# A nanobody against holo-[acyl-carrier-protein] synthase

The starting design is a 114-residue nanobody (VHH) that sets all three of its binding loops, the CDRs, against a mostly helical surface of holo-[acyl-carrier-protein] synthase from Candidatus Calescamantes bacterium. Every structure and outcome described here is computed, and none comes from a binding measurement.

Target sequence: MMVKGVGIDIIRISRVEKVYSTHGERFLKRVFSDEEIRYILRSEAKFLERVASTFSAKEAVFKTIGMKRPIIFREIEIIRKPFPSVRIYGHTKDEALRKGIHQIFVSISHDGDLCITIAIAVG

Starting nanobody: QVQLVESGGGLVQAEGSLRLSCLVSGDRFSNYFAGWYRQAPGKQREFVARILINDVTDYADSVRGRFTISKDNSKKTLYLQMGSLQPEDTAVYYCRLSLGSTYWGQGTQVTVSS

Predicted complex (target, then binder):
Amino acid sequence: MMVKGVGIDIIRISRVEKVYSTHGERFLKRVFSDEEIRYILRSEAKFLERVASTFSAKEAVFKTIGMKRPIIFREIEIIRKPFPSVRIYGHTKDEALRKGIHQIFVSISHDGDLCITIAIAVG
Amino acid sequence: QVQLVESGGGLVQAEGSLRLSCLVSGDRFSNYFAGWYRQAPGKQREFVARILINDVTDYADSVRGRFTISKDNSKKTLYLQMGSLQPEDTAVYYCRLSLGSTYWGQGTQVTVSS
């Protein structure tokens, strides 16, 4: 098993709040799967944190693959049961496999207004 | 800035009905978590009902089946239809919006007489 890529992303929850305030539910539906939205909506108090951390995790995962933008966000799904894990679909999956990536791990942390995700792609 | 104005409270006999309204000023009403809370004298403010941004509703067990929360995004108004009212429903009812920050109305008194 070899490390094929490392990605890190840091985002401010306040920046995510601004994006959501502008676009509302349309932003959520464009970026997140139904399962991700259910997780995000489980806690009103943590809503913005969960939007930010899930979005940041997708960015970190994308960086491990080294493919060209734009990101197809719905092709990178962050699952939170029991631990954060990653599912990849479609063109993003094809590209990951072409680069010898068979699994991607994520670790997510937040403190105050900051969310940070590290992603490690392995083959 | 978001401002919330409740209306529709009053005195009603047991088993009666009331409809509370909360008019919201400001942009993007549809982007907020919206809900109703209540506070009886000498008690803590307690959750009554909420409506999520995807329109899923949630109720306190004490009101489930008797109260219905709804909203009208075009009118920027949150509603609470209260049926089968009992004296224990007597309280000041507060409208609440949240997204990061929390906004409260001034409250409207509901009094249920036996």

Residues are numbered sequentially along each chain, without an antibody numbering scheme. In CDR1, Arg28 and Asn31 hydrogen-bond to the target around Tyr20 and Ser21, while Phe33 lies against the target's Leu41, Glu44 and Phe47. In CDR2, Ile53 and Asn54 both rest on Leu41. In CDR3, Arg96 forms a salt bridge and Ser98 a hydrogen bond with Glu44, and Leu99 nestles among the target's Tyr20, Phe47 and Leu48.

Each round mutates the working design, meaning the best one so far, and is judged against it.

## CDR2 facing the target's Leu41 and Glu44

Round 1 makes the CDR2 mutation Ile53Pro, and the variant is predicted to bind better. Isoleucine touches the target's Tyr20, Leu41 and Phe47, whereas proline here keeps only Leu41, so added contact cannot explain the gain. The proline ring restricts the backbone, and it may hold the loop in a shape that suits this surface. Pro53 enters the working design.

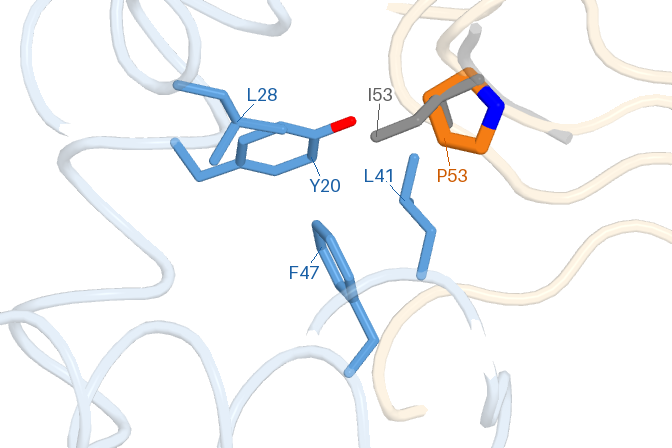
Ile53Pro beside the target's Tyr20, Leu28, Leu41 and Phe47, with the old side chain in gray, the new one in orange and target residues in blue. Throughout, dashed lines are the polar contacts of just the one model drawn; a bond that most other predictions lack is treated as absent in the text.

Round 2 tries Arg50Thr at the start of CDR2, which comes out behind in the prediction. In the working design, Arg50 forms a salt bridge with Glu44, an acidic residue in a target loop. Threonine is short and uncharged, and it makes no lasting contact with the target. Losing the charge pair is the likely cost, and Arg50 stays.

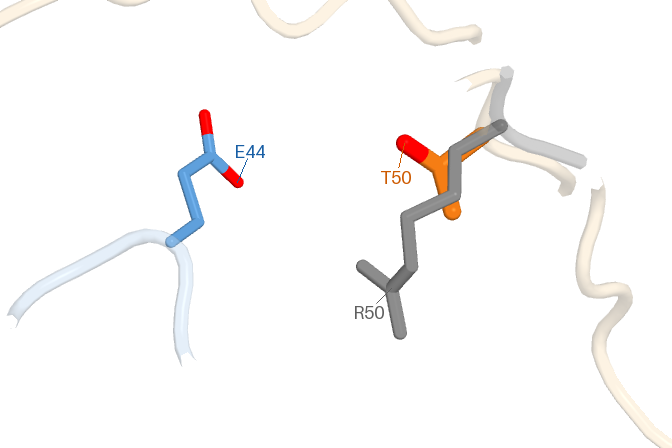
Arg50Thr and the target's Glu44.

## The loops around the target's Ser21 and Glu44

Round 3 combines Arg28Ser in CDR1 with Gly100Phe in CDR3, and the pair is computed to be strongly unfavorable. Ser28 keeps the hydrogen bond to the backbone of the target's Ser21 but gives up arginine's packing there. Phe100 presses against the target's Glu17, Ser21 and Leu48, where glycine only grazed Leu48. Elsewhere, the binder's Arg50 loses its salt bridge to Glu44, and its Leu99 comes off Leu48.

The bulky ring may push the nanobody out of position, although the effects of the two mutations cannot be separated. Neither is kept. New contacts at a mutated site always have to be weighed against losses across the interface.

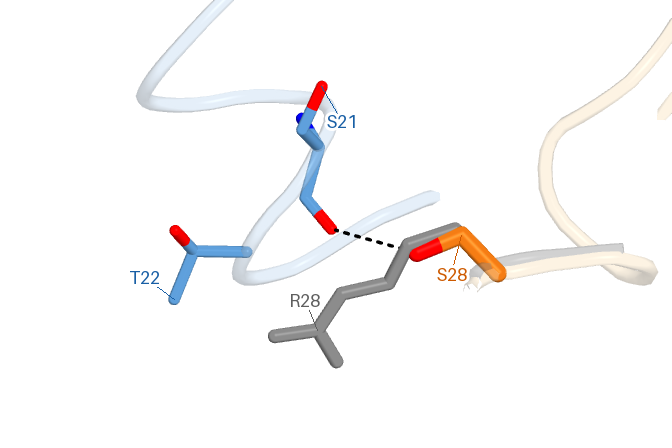
Arg28Ser with the target's Ser21 and Thr22.

In round 4, Arg50Phe is predicted to bind far worse. The variant cannot be placed on the target with confidence, so its contacts are unknown. Phenylalanine cannot replace arginine's salt bridge to the target's Glu44. Since both a small polar residue and a large aromatic one fall behind, position 50 probably needs arginine's charge and reach. The working design retains it.

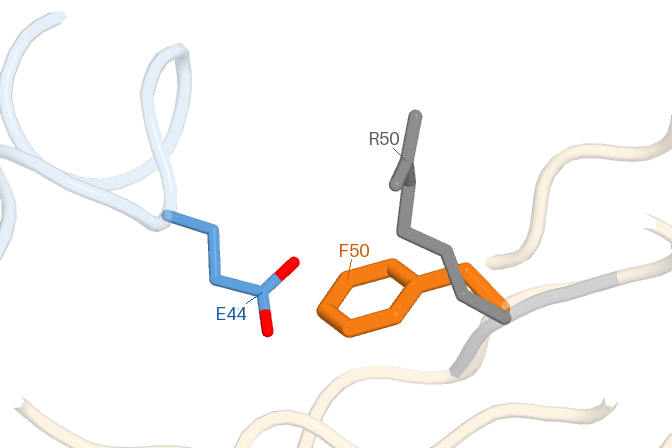
Arg50Phe, overlaid on the earlier design's pose, near the target's Glu44.

## CDR2 and CDR1 along the target's helices

Round 5 introduces Asn54Phe in CDR2, and it comes out ahead in the prediction. Asparagine rests on the target's Leu41. Phenylalanine instead lies against the target's Glu25, Leu28, Lys29 and Ile37, with a hydrogen bond from its backbone to Glu25. Leucine, isoleucine and the carbon stems of the charged residues offer a nonpolar bed for a ring, and covering it plausibly supplies the gain. Phe54 is carried forward.

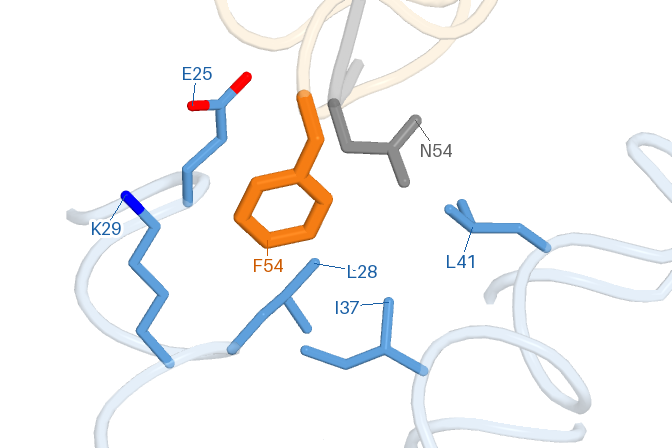
Asn54Phe among the target's Glu25, Leu28, Lys29, Ile37 and Leu41.

Round 6 pairs Asn31Phe in CDR1 with Leu52Lys in CDR2, a combination computed to be favorable. Phe31 preserves the backbone hydrogen bond and packing with the target's Tyr20. It gives up asparagine's hydrogen bond to the Ser21 backbone and spreads over Ser21, Thr22 and Gly24, while the binder's Arg28 loses touch with Thr22.

At position 52, leucine's packing on the target's Leu41 gives way to a hydrogen bond from lysine to that residue's backbone. A long, flexible side chain ending in an amine is well suited to reaching a carbonyl oxygen. This round alone cannot divide the credit, and both mutations join the working design.

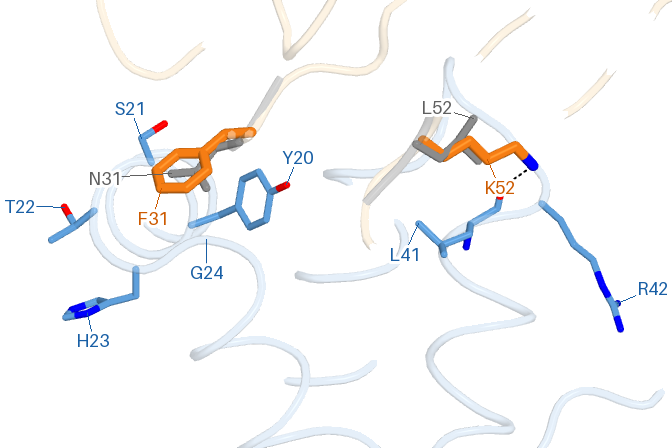
Asn31Phe and Leu52Lys with the target's Tyr20 to Gly24, Leu41 and Arg42.

## Contacts with the target's Glu17 and Glu25

In round 7, Gly100Ser in CDR3 leaves predicted binding about the same. Glycine only brushes the target's Glu17 and Leu48, while serine hydrogen-bonds to Glu17. Such a bond may do little more than replace those that both partners would make with water. Gly100 remains.

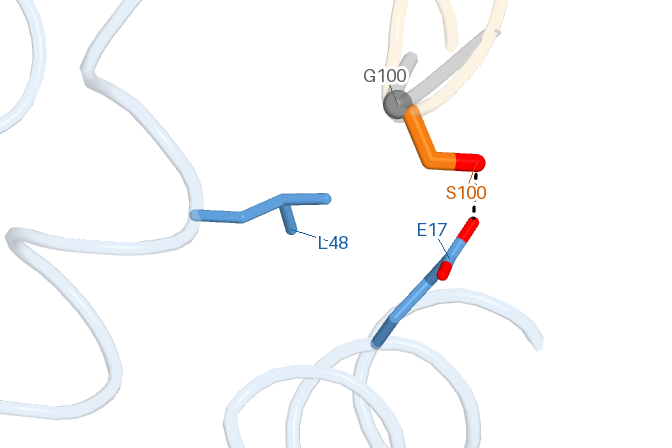
Gly100Ser near the target's Glu17 and Leu48.

Round 8 makes the reversion Phe54Asn, which is predicted to bind worse. Asparagine returns to the target's Leu41, abandoning the patch around Leu28 and Ile37 and the backbone hydrogen bond to Glu25. The binder's Phe33 regains Leu41, and its Pro53 loses a contact that it now makes with Phe47. The result supports the reading of round 5, and Phe54 stays.

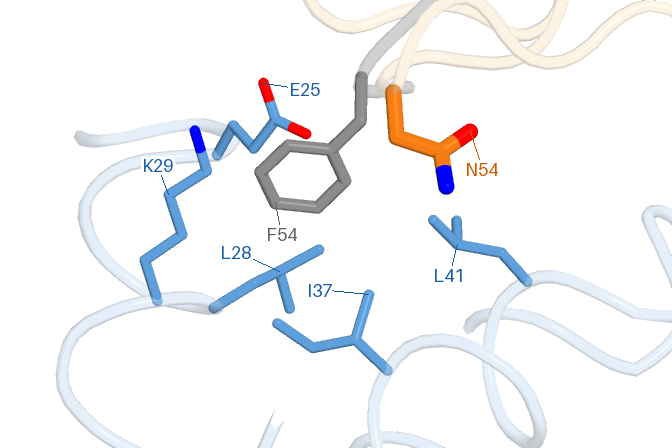
Phe54Asn with the target's Glu25, Leu28, Lys29, Ile37 and Leu41.

## The flanks of the binding loops

Round 9 brings together Ala34Val in CDR1 and Val56Ile in CDR2, and the prediction is essentially level. Neither residue at position 34 holds a contact with the target, and both at position 56 merely skim its Leu41. Nearby, the binder's Pro53 picks up Glu25 and Phe54 picks up Leu41, while Phe31 loses Thr22. These shifts bring no evident net benefit, and neither mutation is adopted.

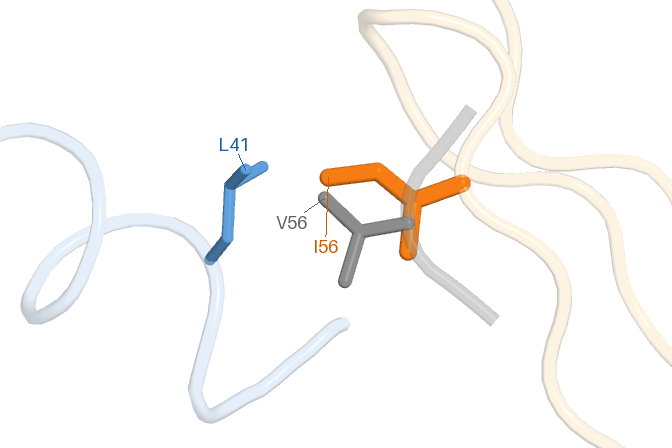
Val56Ile beside the target's Leu41.

Phe29Ile, the CDR1 mutation of round 10, is computed to be neutral. Neither side chain engages the target in a sustained way, which probably explains the tolerance. The binder's Ser98 gains packing against Glu44, and its Pro53 loses Phe47. The working design keeps Phe29.

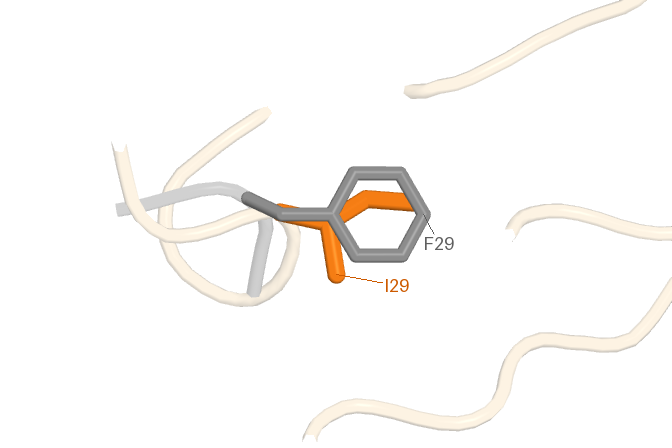
Phe29Ile, with no target residue close enough to be drawn.

Round 11 tests Thr102Val in CDR3, and predicted binding hardly moves. The mutation exchanges a hydroxyl for a methyl group at a position where neither residue has a stable target contact. The interface appears indifferent to the swap, and Thr102 is retained.

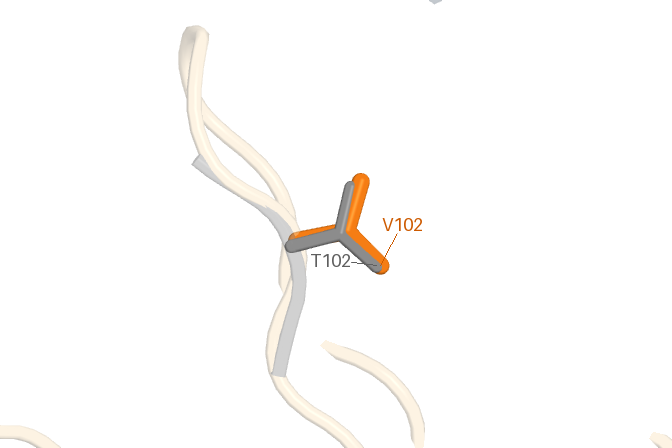
Thr102Val, with no target residue near enough to show.

## CDR1 and CDR3 near the target's Tyr20, Glu44 and Glu17

Round 12 makes the reversion Phe31Asn, which comes out about even in the prediction. Asparagine keeps the backbone hydrogen bond and packing with the target's Tyr20. It replaces the ring's contacts on Ser21, Thr22 and Gly24 with hydrogen bonds to the Tyr20 and Ser21 backbone, and the binder's Pro53 loses Phe47.

Polar bonding and broader packing seem to serve equally well here. Because Lys52 is still present, the result suggests that Leu52Lys supplies most of the gain in round 6. Phe31 stays in the working design.

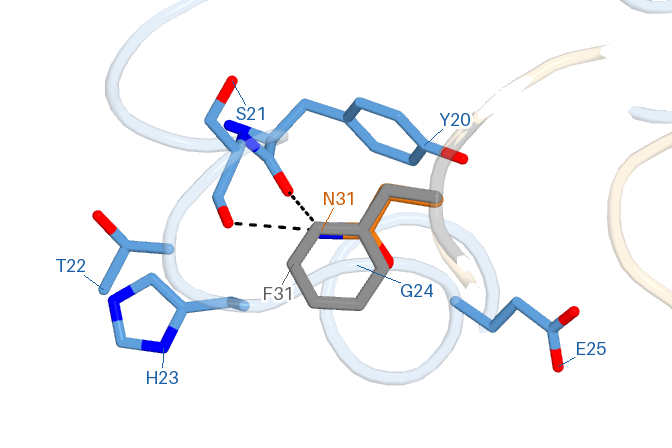
Phe31Asn along the target's Tyr20 to Glu25.

In round 13, Ser98Gly in CDR3 is computed to be unfavorable. Serine hydrogen-bonds to the target's Glu44, which glycine scarcely reaches. The missing hydroxyl is the likely cause, perhaps along with a looser loop. Unlike the bond added in round 7, this one belongs to a network, since the binder's Arg50 and Arg96 engage the same carboxylate. Ser98 is kept.

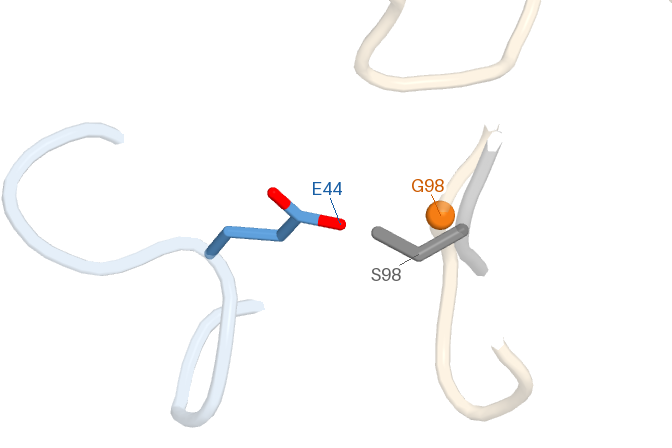
Ser98Gly and the target's Glu44.

Round 14 combines Gly100Ser and Ser101Arg in CDR3, with no real change in predicted binding. Ser100 again turns a glancing contact into a hydrogen bond with the target's Glu17. Arg101, like the serine before it, finds no steady partner, so its added charge apparently goes unused. Both mutations are set aside.

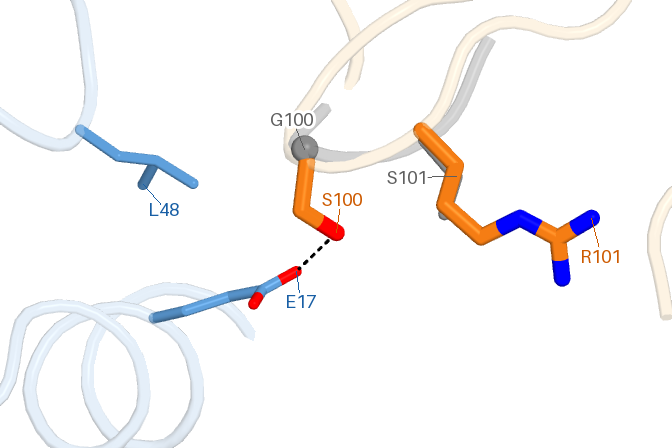
Gly100Ser and Ser101Arg near the target's Glu17 and Leu48.

## The tip of CDR2 and the edge of CDR3

Round 15 tries Phe54Tyr, and the variant comes out behind in the prediction. Tyrosine keeps the backbone hydrogen bond to the target's Glu25 and all of phenylalanine's packing partners, and it adds Leu41. The binder's Pro53 loses Phe47, but that also happens in neutral rounds, so the contacts do not explain the result. One possibility is that the hydroxyl sheds water without finding a new partner. Phe54 remains.

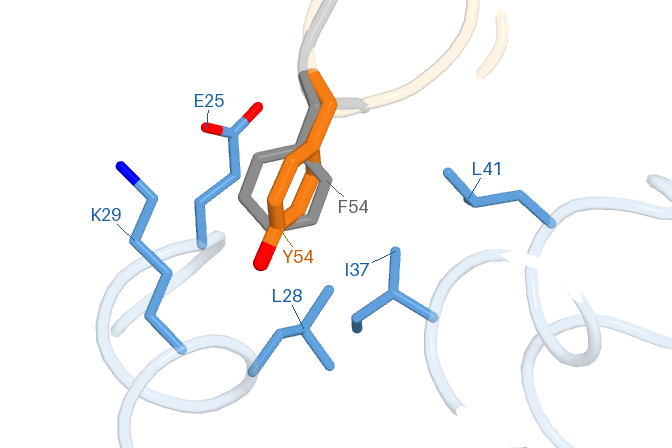
Phe54Tyr among the target's Glu25, Leu28, Lys29, Ile37 and Leu41.

Val56Ile and Gly100Ser, paired in round 16, are computed to be neutral together. Ile56 grazes the target's Leu41 as valine does, and Ser100 supplies the hydrogen bond to Glu17 that glycine lacks. The binder's Asp55 also comes close to the target's Glu25, a potentially repulsive meeting of negative charges. Neither mutation is carried forward.

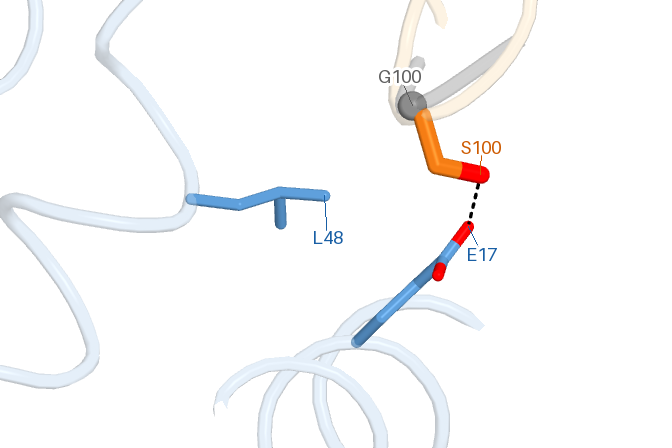
Gly100Ser with the target's Glu17 and Leu48.

Round 17 makes Val56Gln, which is predicted to bind about as well as the working design. Glutamine, like valine, makes only faint contact with the target's Leu41, and the binder's Asp55 again approaches Glu25. Position 56 seems too peripheral for polarity to matter much. Val56 stays.

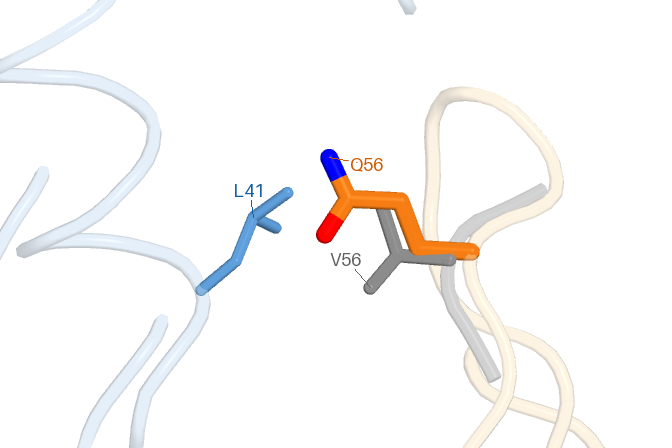
Val56Gln beside the target's Leu41.

## The interface as a whole

The best design is the one reached in round 6, carrying Asn31Phe, Leu52Lys, Ile53Pro and Asn54Phe. It is predicted to bind far better than the starting nanobody, and its interface is modelled with confidence.

Final nanobody: QVQLVESGGGLVQAEGSLRLSCLVSGDRFSFYFAGWYRQAPGKQREFVARIKPFDVTDYADSVRGRFTISKDNSKKTLYLQMGSLQPEDTAVYYCRLSLGSTYWGQGTQVTVSS

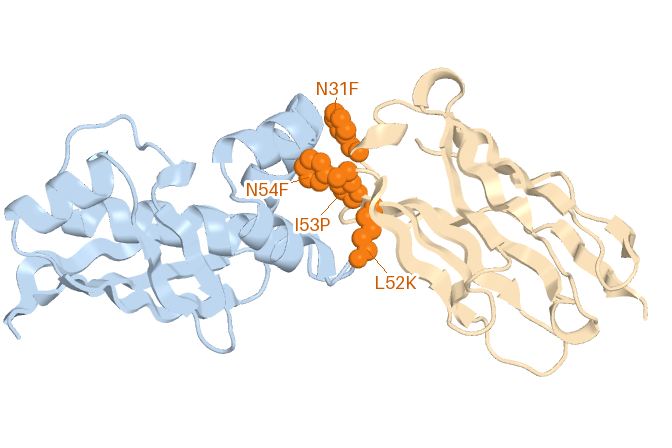
The whole final complex, with the target in pale blue, the binder in pale orange and the side chains that differ from the start as orange spheres.

The predictions favor a binder that surrounds the target's Glu44 with positive charge and hydrogen-bond donors, here Arg50, Arg96 and Ser98. In CDR2 they favor proline at 53, phenylalanine at 54 to cover the patch around the target's Leu28 and Ile37, and probably lysine at 52 to reach the Leu41 backbone. The binder's Phe33 and Leu99 provide nonpolar packing around Phe47, although they, like Arg96, are never mutated.

Position 31 accepts either asparagine or phenylalanine, and the mutations tried at 29, 34, 56, 101 and 102 make little predicted difference, as does serine at 100. The predictions argue against removing the charge at 50 or the hydroxyl at 98, against the more polar asparagine or tyrosine at 54, and against combining a bulky ring at 100 with serine at 28.